The target is a DUF4258 domain-containing protein from Methanobacterium.

Target sequence: MTSPIAHALTRLSECNQNQIEIGPHAKDRMEDRNINENLIYDYLVKKDVSGILQQRKNRFKLFYKQDDSRINHDLIIIIDFENSKEKDIKVVTTYEQSVKVRER

Starting binder: QNNYDLGGRRFIELTPDGVAREIRRHPERLEVILGEFAEVLRESRRPSAQLREAYAVLKALAAQ

Structure prediction before any mutation:
């Protein structure tokens, strides 16, 4: 029996950029927060997820630790998995969050 | 706010240092987390070095 977290991580590891849709609310948030769209694609396709939390049956909060060790926040990308179309992943929103939130 | 808990926790560390810290604070989660990592590694064609290293840390802790 496959856990939802294990399934999500497996799908992320196999994801290509053409399978990712960035939703309109996520685009609004990215503009407000000065987050580059290509950065989101790069993180989802190329970077290792540093932490993960399931928010709903198909919705996951992904925590990405920044490359620069002096940066004290994560990049958060919230995604929905979609099974019925050629797009597997929809980006719901993205923002920066203090590493202190990750609980000690 | 209404985050879904898996095995009694809200957040899953995926880095070697992160899993070590989590198990130190919540040793009761070791079996669940170890099982989740084993499943991901078993199903993944090319698991990341980070994920493999985190799994090795979990296995070492389980052997204690």
């Amino acid at each position: 029996m496959t856990s939802p977290i294990a399934h999500a991580l497996t799908r992320l590891s196999e994801c290509n950029q053409n399978q990712i849709e960035i939703g309109p609310h996520a685009k609004d948030r990215m503009e407000d927060r000065n987050i580059n769209e290509n950065l989101i694609y790069d993180y989802l396709v190329k970077k290792d997820v540093s932490g993960i939390l399931q928010q709903r049956k198909n919705r996951f909060k992904l925590f990405y630790k920044q490359d620069d060790s002096r940066i004290n926040h994560d990049l958060i990308i919230i995604i929905d998995f979609e099974n019925s179309k050629e797009k597997d992943i929809k980006v719901v929103t993205t923002y920066e969050q203090s590493v202190k939130v990750r609980e000690r | 706010q209404n985050n879904y808990d898996l095995g009694g926790r809200r957040f899953i560390e995926l880095t070697p240092d992160g899993v070590a810290r989590e198990i130190r604070r919540h040793p009761e989660r070791l079996e669940v987390i170890l099982g989740e990592f084993a499943e991901v590694l078993r199903e993944s064609r090319r698991p990341s070095a980070q994920l493999r290293e985190a799994y090795a840390v979990l296995k070492a802790l389980a052997a204690q």

All structures here are predicted, and each verdict on binding is computed from their interfaces rather than measured.

## Trial 1: Leu14Phe and Glu39Asp

What happens when the binder takes Leu14Phe and Glu39Asp together? It ranks far worse than its parent, the starting design, and has no reliable pose. In the parent, loop residue Leu14 nestles among the target's Leu9 and Val49 to Ile52, with a backbone hydrogen bond to Ser50, while Glu39 in the second helix touches target Ala6. A rigid ring may not fit leucine's niche, though the pairing leaves the cause open.

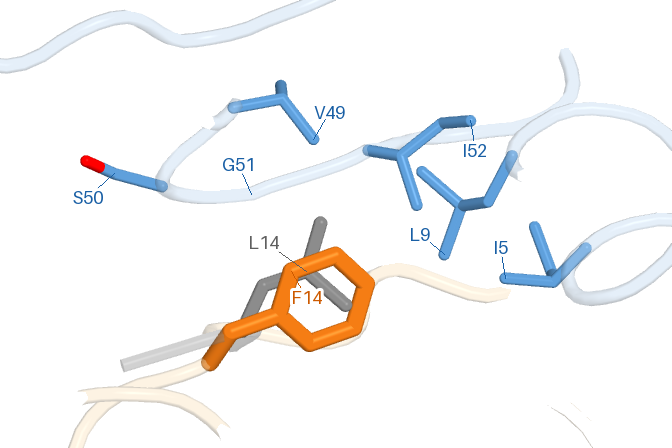
Leu14Phe beside target Leu9 and Val49 to Ile52, with the old side chain gray, the new one orange and target residues blue. Throughout, dashed lines are the polar contacts of just the one model drawn; the description keeps to bonds found in a majority of the models.

## Trial 2: Arg25His and Glu39Asp

How does Glu39Asp fare alongside Arg25His? The ranking is essentially unchanged, and the parent stays. In the binder's first helix, Arg25 hydrogen-bonds to the backbone of target Glu103 and Arg104, whereas histidine only grazes Arg104. Asp39 loses touch with target Ala6. Since aspartate is tolerated here, Leu14Phe is the likelier cause of the previous loss.

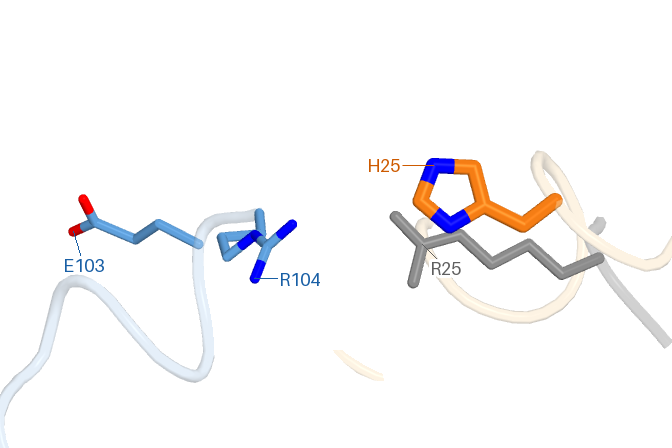
Arg25His near target Glu103 and Arg104.

## Trial 3: Ile12Val

What does Ile12Val do in the binder's strand? It is predicted to boost binding and becomes the parent. Like isoleucine, valine rests against target Ile5 and pairs its backbone with Ile52. Elsewhere, binder Ser44 and Ser48 gain hydrogen bonds to target Ser13 and Asp48, respectively. The smaller side chain may let the binder settle differently.

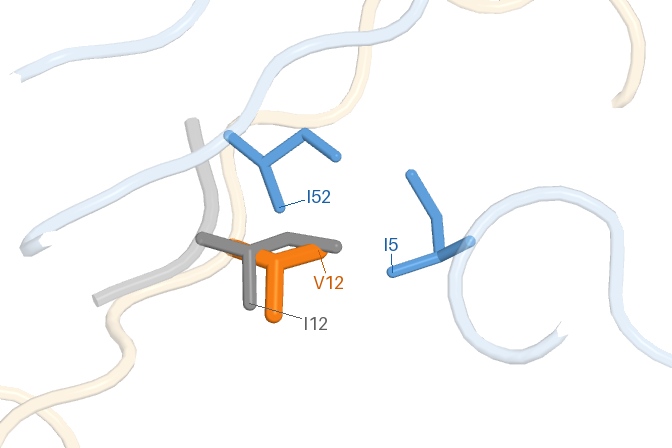
Ile12Val with target Ile5 and Ile52.

## Trial 4: Gly8Leu and Val12Leu

And if Gly8Leu and Val12Leu come together? The result is a large predicted loss, with no dependable docking. Binder Gly8 has no lasting target contact, but its loop may need glycine's flexibility. Leucine also suits strands less well than valine, which could disturb the pairing with target Ile52. Either mutation might be responsible.

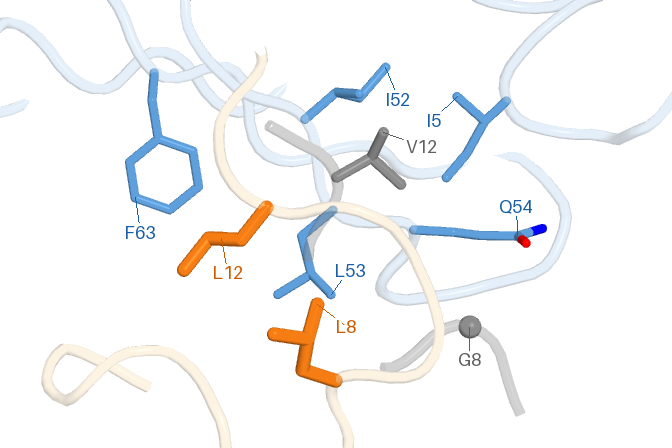
Val12Leu and Gly8Leu with target Ile5, Ile52, Leu53, Gln54 and Phe63.

## Trial 5: Phe11Trp

What follows from Phe11Trp in the strand? This variant ranks far worse, and its placement is uncertain. The parent's Phe11 lies against target Gly51, Leu53 and Phe63. Glycine, lacking a side chain, leaves room for a flat ring, but tryptophan's double ring is probably too large for that space.

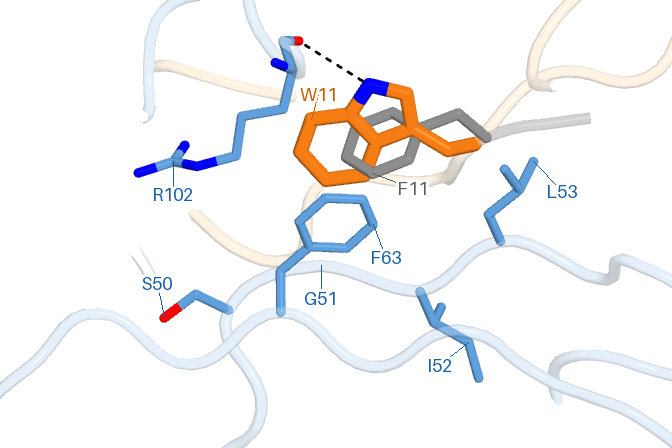
Phe11Trp among target Gly51, Leu53, Phe63 and Arg102.

## Trial 6: Glu43Met and Ser48Arg

How do Glu43Met and Ser48Arg compare with the parent? They are predicted to bind worse. Binder Met43 touches target Thr10, as glutamate does. In the following loop, Arg48 trades serine's hydrogen bond with target Asp48 for bonds to the backbone of Val45 and Lys46, and lies along Lys46 to Asp48. Binder Arg45 also gains a backbone hydrogen bond with target Glu14. These new contacts do not explain the loss.

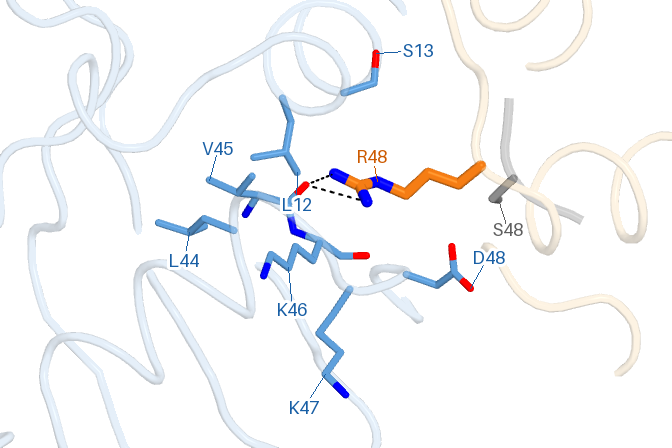
Ser48Arg near target Val45, Lys46, Lys47 and Asp48.

## Trial 7: Arg9Ser

What comes of Arg9Ser, in the loop before the strand? Predicted binding holds about level, and the parent is kept. Binder Arg9 only brushes target Gln54, and serine similarly skims Leu53 and Gln54. Arginine's length and charge appear dispensable.

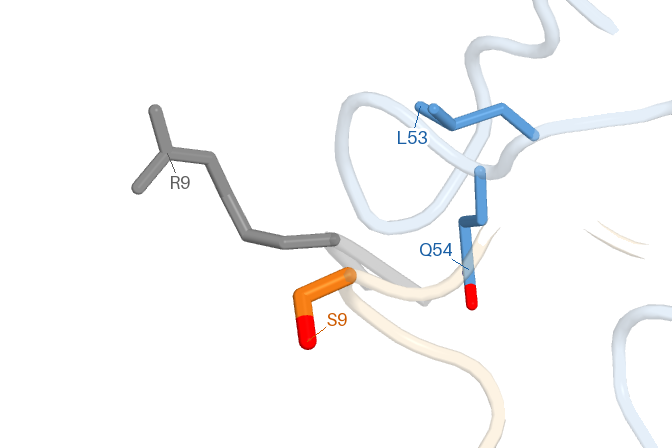
Arg9Ser beside target Leu53 and Gln54.

## Trial 8: Glu39Ile and Ser44Tyr

Where do Glu39Ile and Ser44Tyr leave the design? They are predicted to diminish binding sharply. In this parent, Glu39 hydrogen-bonds to target Thr2 and touches Ala6, while isoleucine merely grazes Met1 and Ser3. Binder Tyr44 leans on target Leu9 and Ser13 but loses serine's hydrogen bond to Ser13. The added hydrophobic surface seems a poor exchange for polar contacts, though neither mutation is isolated.

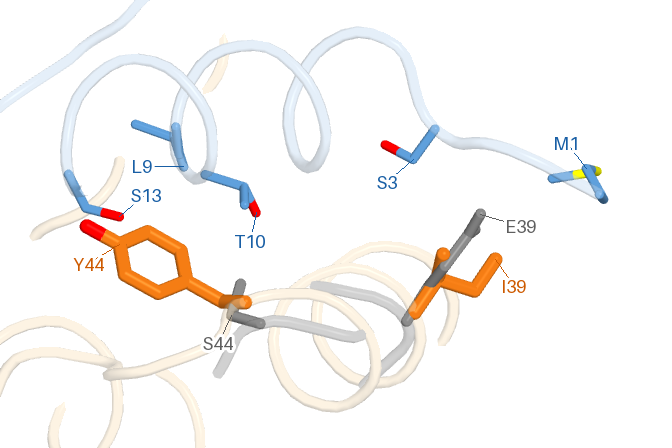
Glu39Ile and Ser44Tyr near target Met1, Ser3, Leu9 and Ser13, with the old binder laid onto the new pose.

## Trial 9: Arg9Met

How does Arg9Met turn out? It ranks far worse, and no convincing complex emerges. Binder Arg9's faint contact with target Gln54 cannot explain this, especially as serine is tolerated. Perhaps this loop position prefers a polar side chain.

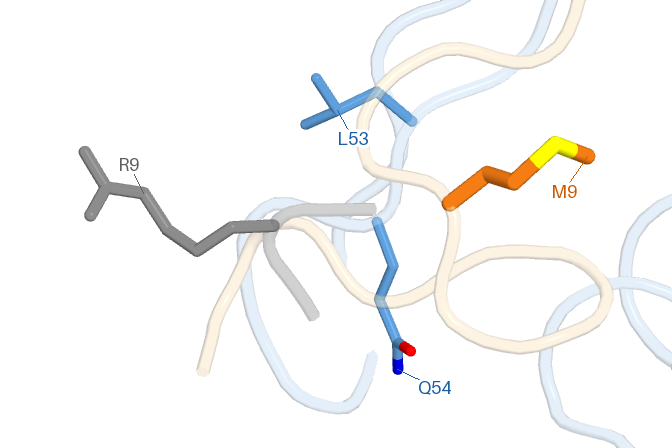
Arg9Met near target Leu53 and Gln54, with the variant laid onto the earlier design's pose.

## Trial 10: Val40Ala

What is the effect of Val40Ala in the second helix? A large predicted loss follows, leaving the pose in doubt. Binder Val40 fits against Ala6 and Leu9 on the target's first helix. Alanine is probably too short to fill this hydrophobic junction.

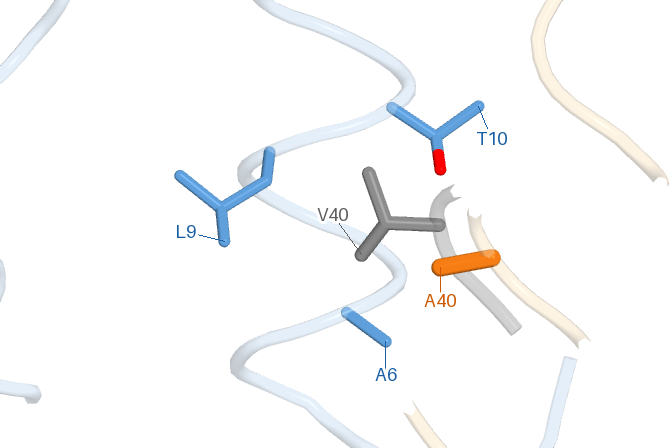
Val40Ala near target Ala6, Leu9 and Thr10, with the variant laid onto the earlier design's pose.

## Trial 11: Gln50Glu

What about Gln50Glu in the third helix? It is predicted to bind far worse. Binder Gln50 sits against target Asp48 and hydrogen-bonds to the backbone of Val49. Glutamate has nearly the same shape, but lacks the amide donor and brings negative charge close to Asp48. Repulsion and the lost bond probably outweigh a new contact between binder Phe11 and target Ile52.

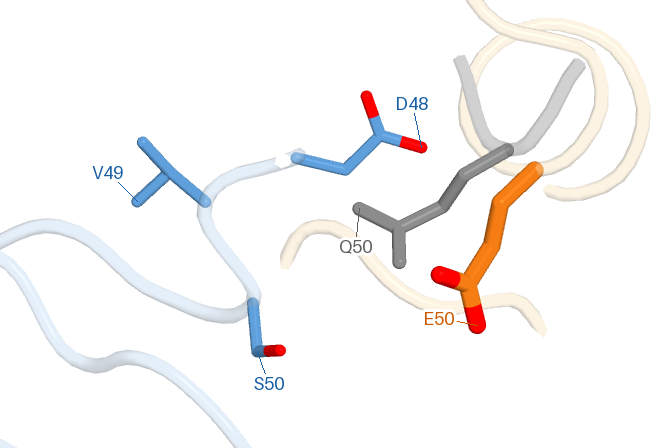
Gln50Glu beside target Asp48, Val49 and Ser50.

## Trial 12: Ser44Ala

How does the loop mutation Ser44Ala compare? It ranks worse. Without a hydroxyl, binder Ala44 cannot keep the side-chain hydrogen bond to target Ser13, and only skims Thr10. Binder Glu36 and Glu39 also lose their hydrogen bonds to target Ser3 and Thr2, respectively, suggesting that the effect spreads along the second helix.

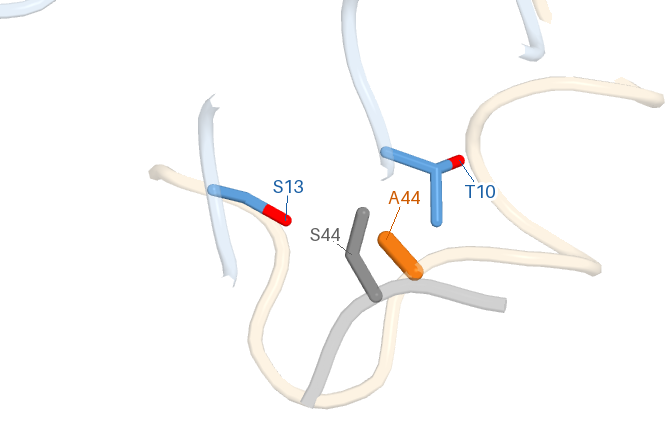
Ser44Ala near target Thr10 and Ser13.

## Trial 13: Phe11Tyr

What does Phe11Tyr bring? It is predicted to diminish binding greatly. Binder Tyr11 still meets target Gly51 and Phe63, but exchanges Leu53 for Arg102. The pose shifts, and binder Glu39 leaves target Ala6. Taken with the tryptophan result, this suggests a site with little room beyond phenylalanine's ring.

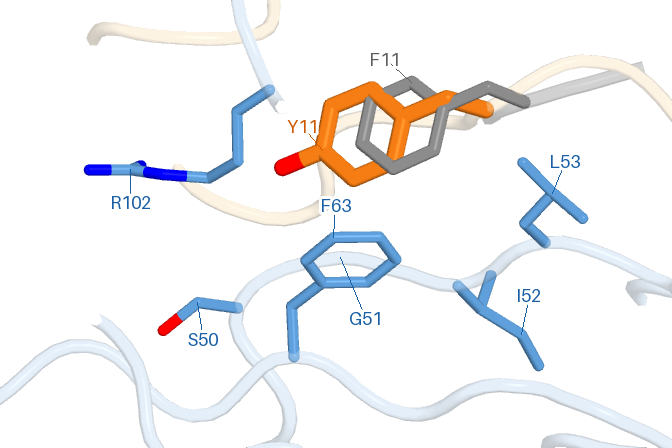
Phe11Tyr among target Gly51, Leu53, Phe63 and Arg102.

## Trial 14: Gly8Gln and Phe11Trp

What if Gly8Gln accompanies Phe11Trp? The pair ranks far worse and yields no trustworthy pose. Binder Gly8 has no stable contact to lose, whereas Phe11's fit against target Gly51, Leu53 and Phe63 is again at stake. Tryptophan alone does comparable harm, so little can be learned about glutamine.

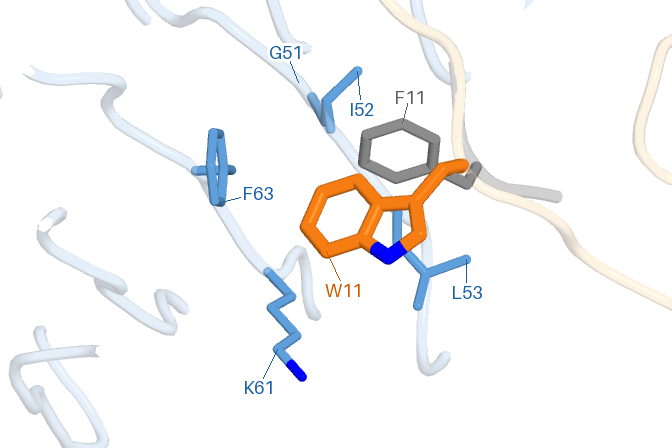
Phe11Trp with target Gly51, Leu53, Lys61 and Phe63.

## Trial 15: Asp17Glu and Glu22Gln

What do Asp17Glu and Glu22Gln do in the first helix? They bring a predicted gain, and this design becomes the parent. Neither original residue holds a target contact, nor does Gln22, while the longer Glu17 just reaches the target's oppositely charged Lys65.

Elsewhere, binder Arg10 gains backbone pairing with target Gln54, Phe11 meets target Ile52, and Glu13 meets target Arg102. Binder Ser44 loses its bond to target Ser13, so that bond is evidently not essential. A better-seated strand may explain the gain, but neither mutation can be credited alone.

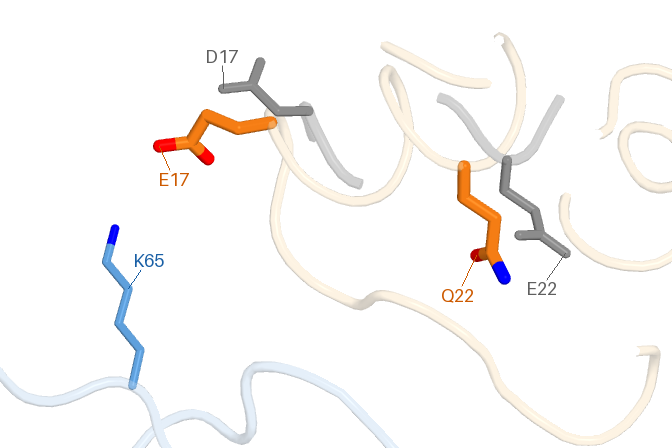
Asp17Glu and Glu22Gln with target Lys65.

## Trial 16: Gln1Leu and Arg25Asn

How does the design respond to Gln1Leu and Arg25Asn? It is predicted to bind worse. Binder position 1 has no lasting target contact either way. Asn25 loses arginine's hydrogen bond to the backbone of target Glu103, only brushing Glu103 and Arg104, and binder Glu13 loses its packing against target Arg102. Shorter reach may matter, but histidine's earlier tolerance and the second mutation make that uncertain.

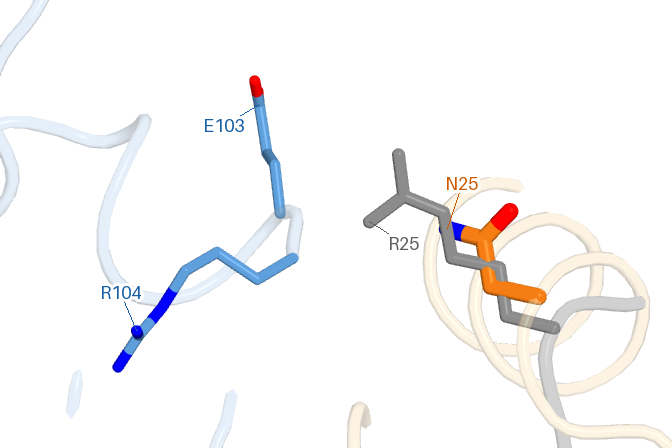
Arg25Asn near target Glu103 and Arg104.

## Trial 17: Val12Ile

What happens when Val12Ile restores the original residue? The ranking hardly moves, so valine stays. Both residues touch target Ile5 and pair with Ile52. Binder Glu43 gains a hydrogen bond to target Thr2, while Glu36 loses its packing against target Ser3. Valine's earlier advantage seems to depend on the surrounding sequence.

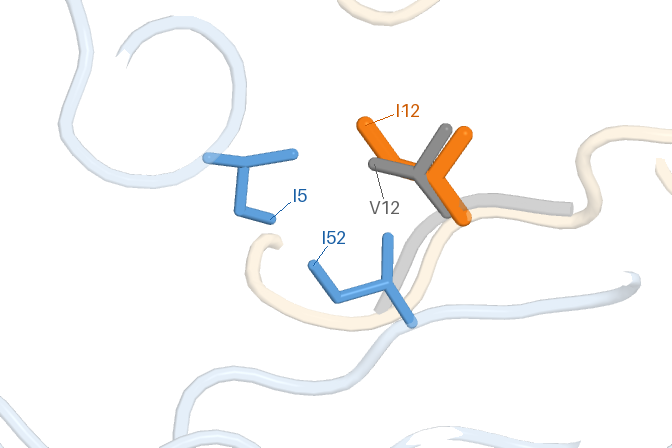
Val12Ile with target Ile5 and Ile52.

## Trial 18: Leu6Val

What difference does Leu6Val make in the binder's opening loop? There is no clear change in predicted binding, and the parent stands. Leucine only grazes target Leu53, and the shorter valine makes no consistent contact. So light a touch apparently contributes little.

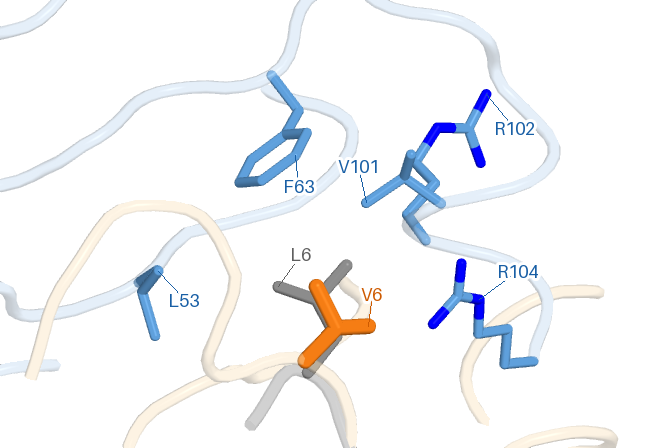
Leu6Val with target Leu53, Phe63, Val101, Arg102 and Arg104.

## Trial 19: Glu39Lys

How does the charge reversal Glu39Lys play out? It ranks worse. The parent's Glu39 touches target Met1 and Ala6, and hydrogen-bonds to Thr2 and the backbone of Thr2 and Ser3. Lysine merely skims Ser3 and Ala6. A carboxylate can accept bonds from the free backbone amides where a helix begins, which lysine's side chain cannot.

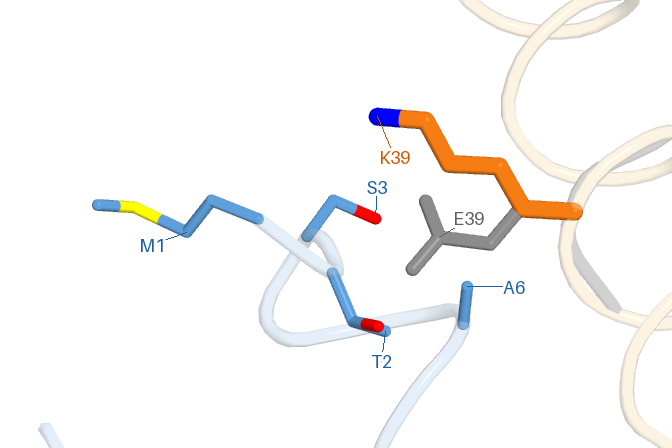
Glu39Lys near target Met1, Thr2, Ser3 and Ala6.

## What this target wants

The best design comes from trial 15, carries Ile12Val, Asp17Glu and Glu22Gln, and ranks far better than the start, with a confidently predicted interface.

Final binder: QNNYDLGGRRFVELTPEGVARQIRRHPERLEVILGEFAEVLRESRRPSAQLREAYAVLKALAAQ

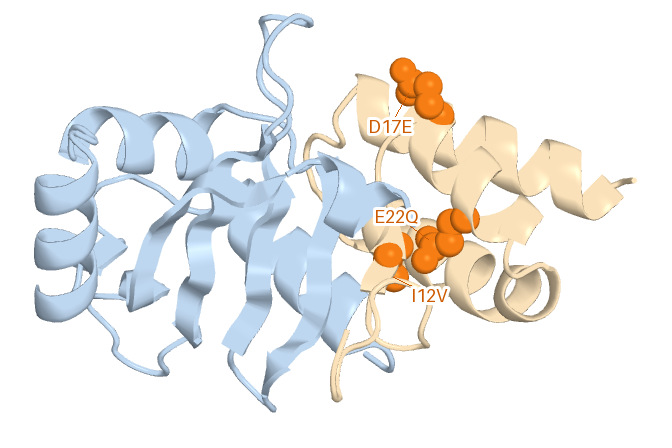
The whole final complex, with the target pale blue, the binder pale orange and side chains that differ from the start as orange spheres.

The predictions favor a binder whose Arg10, Val12 and Leu14 pair their backbones with target Gln54, Ile52 and Ser50, respectively. Closely fitted hydrophobic side chains support this pairing: phenylalanine at binder position 11 over target Gly51 and Phe63, valine or isoleucine at 12 against Ile5, probably leucine at 14, and valine at 40 against Ala6 and Leu9.

Around that core, they favor polar residues: an acid at binder position 39 for the start of the target's first helix, neutral glutamine at 50 beside target Asp48, and serine over alanine at 44. Binder Glu13 forms a salt bridge with target Arg102, though it is never varied, and Glu17 and Gln22 are supported only as a pair.

The predictions argue against larger rings at binder position 11, alanine at 40, lysine at 39, negative charge at 50 and methionine at 9.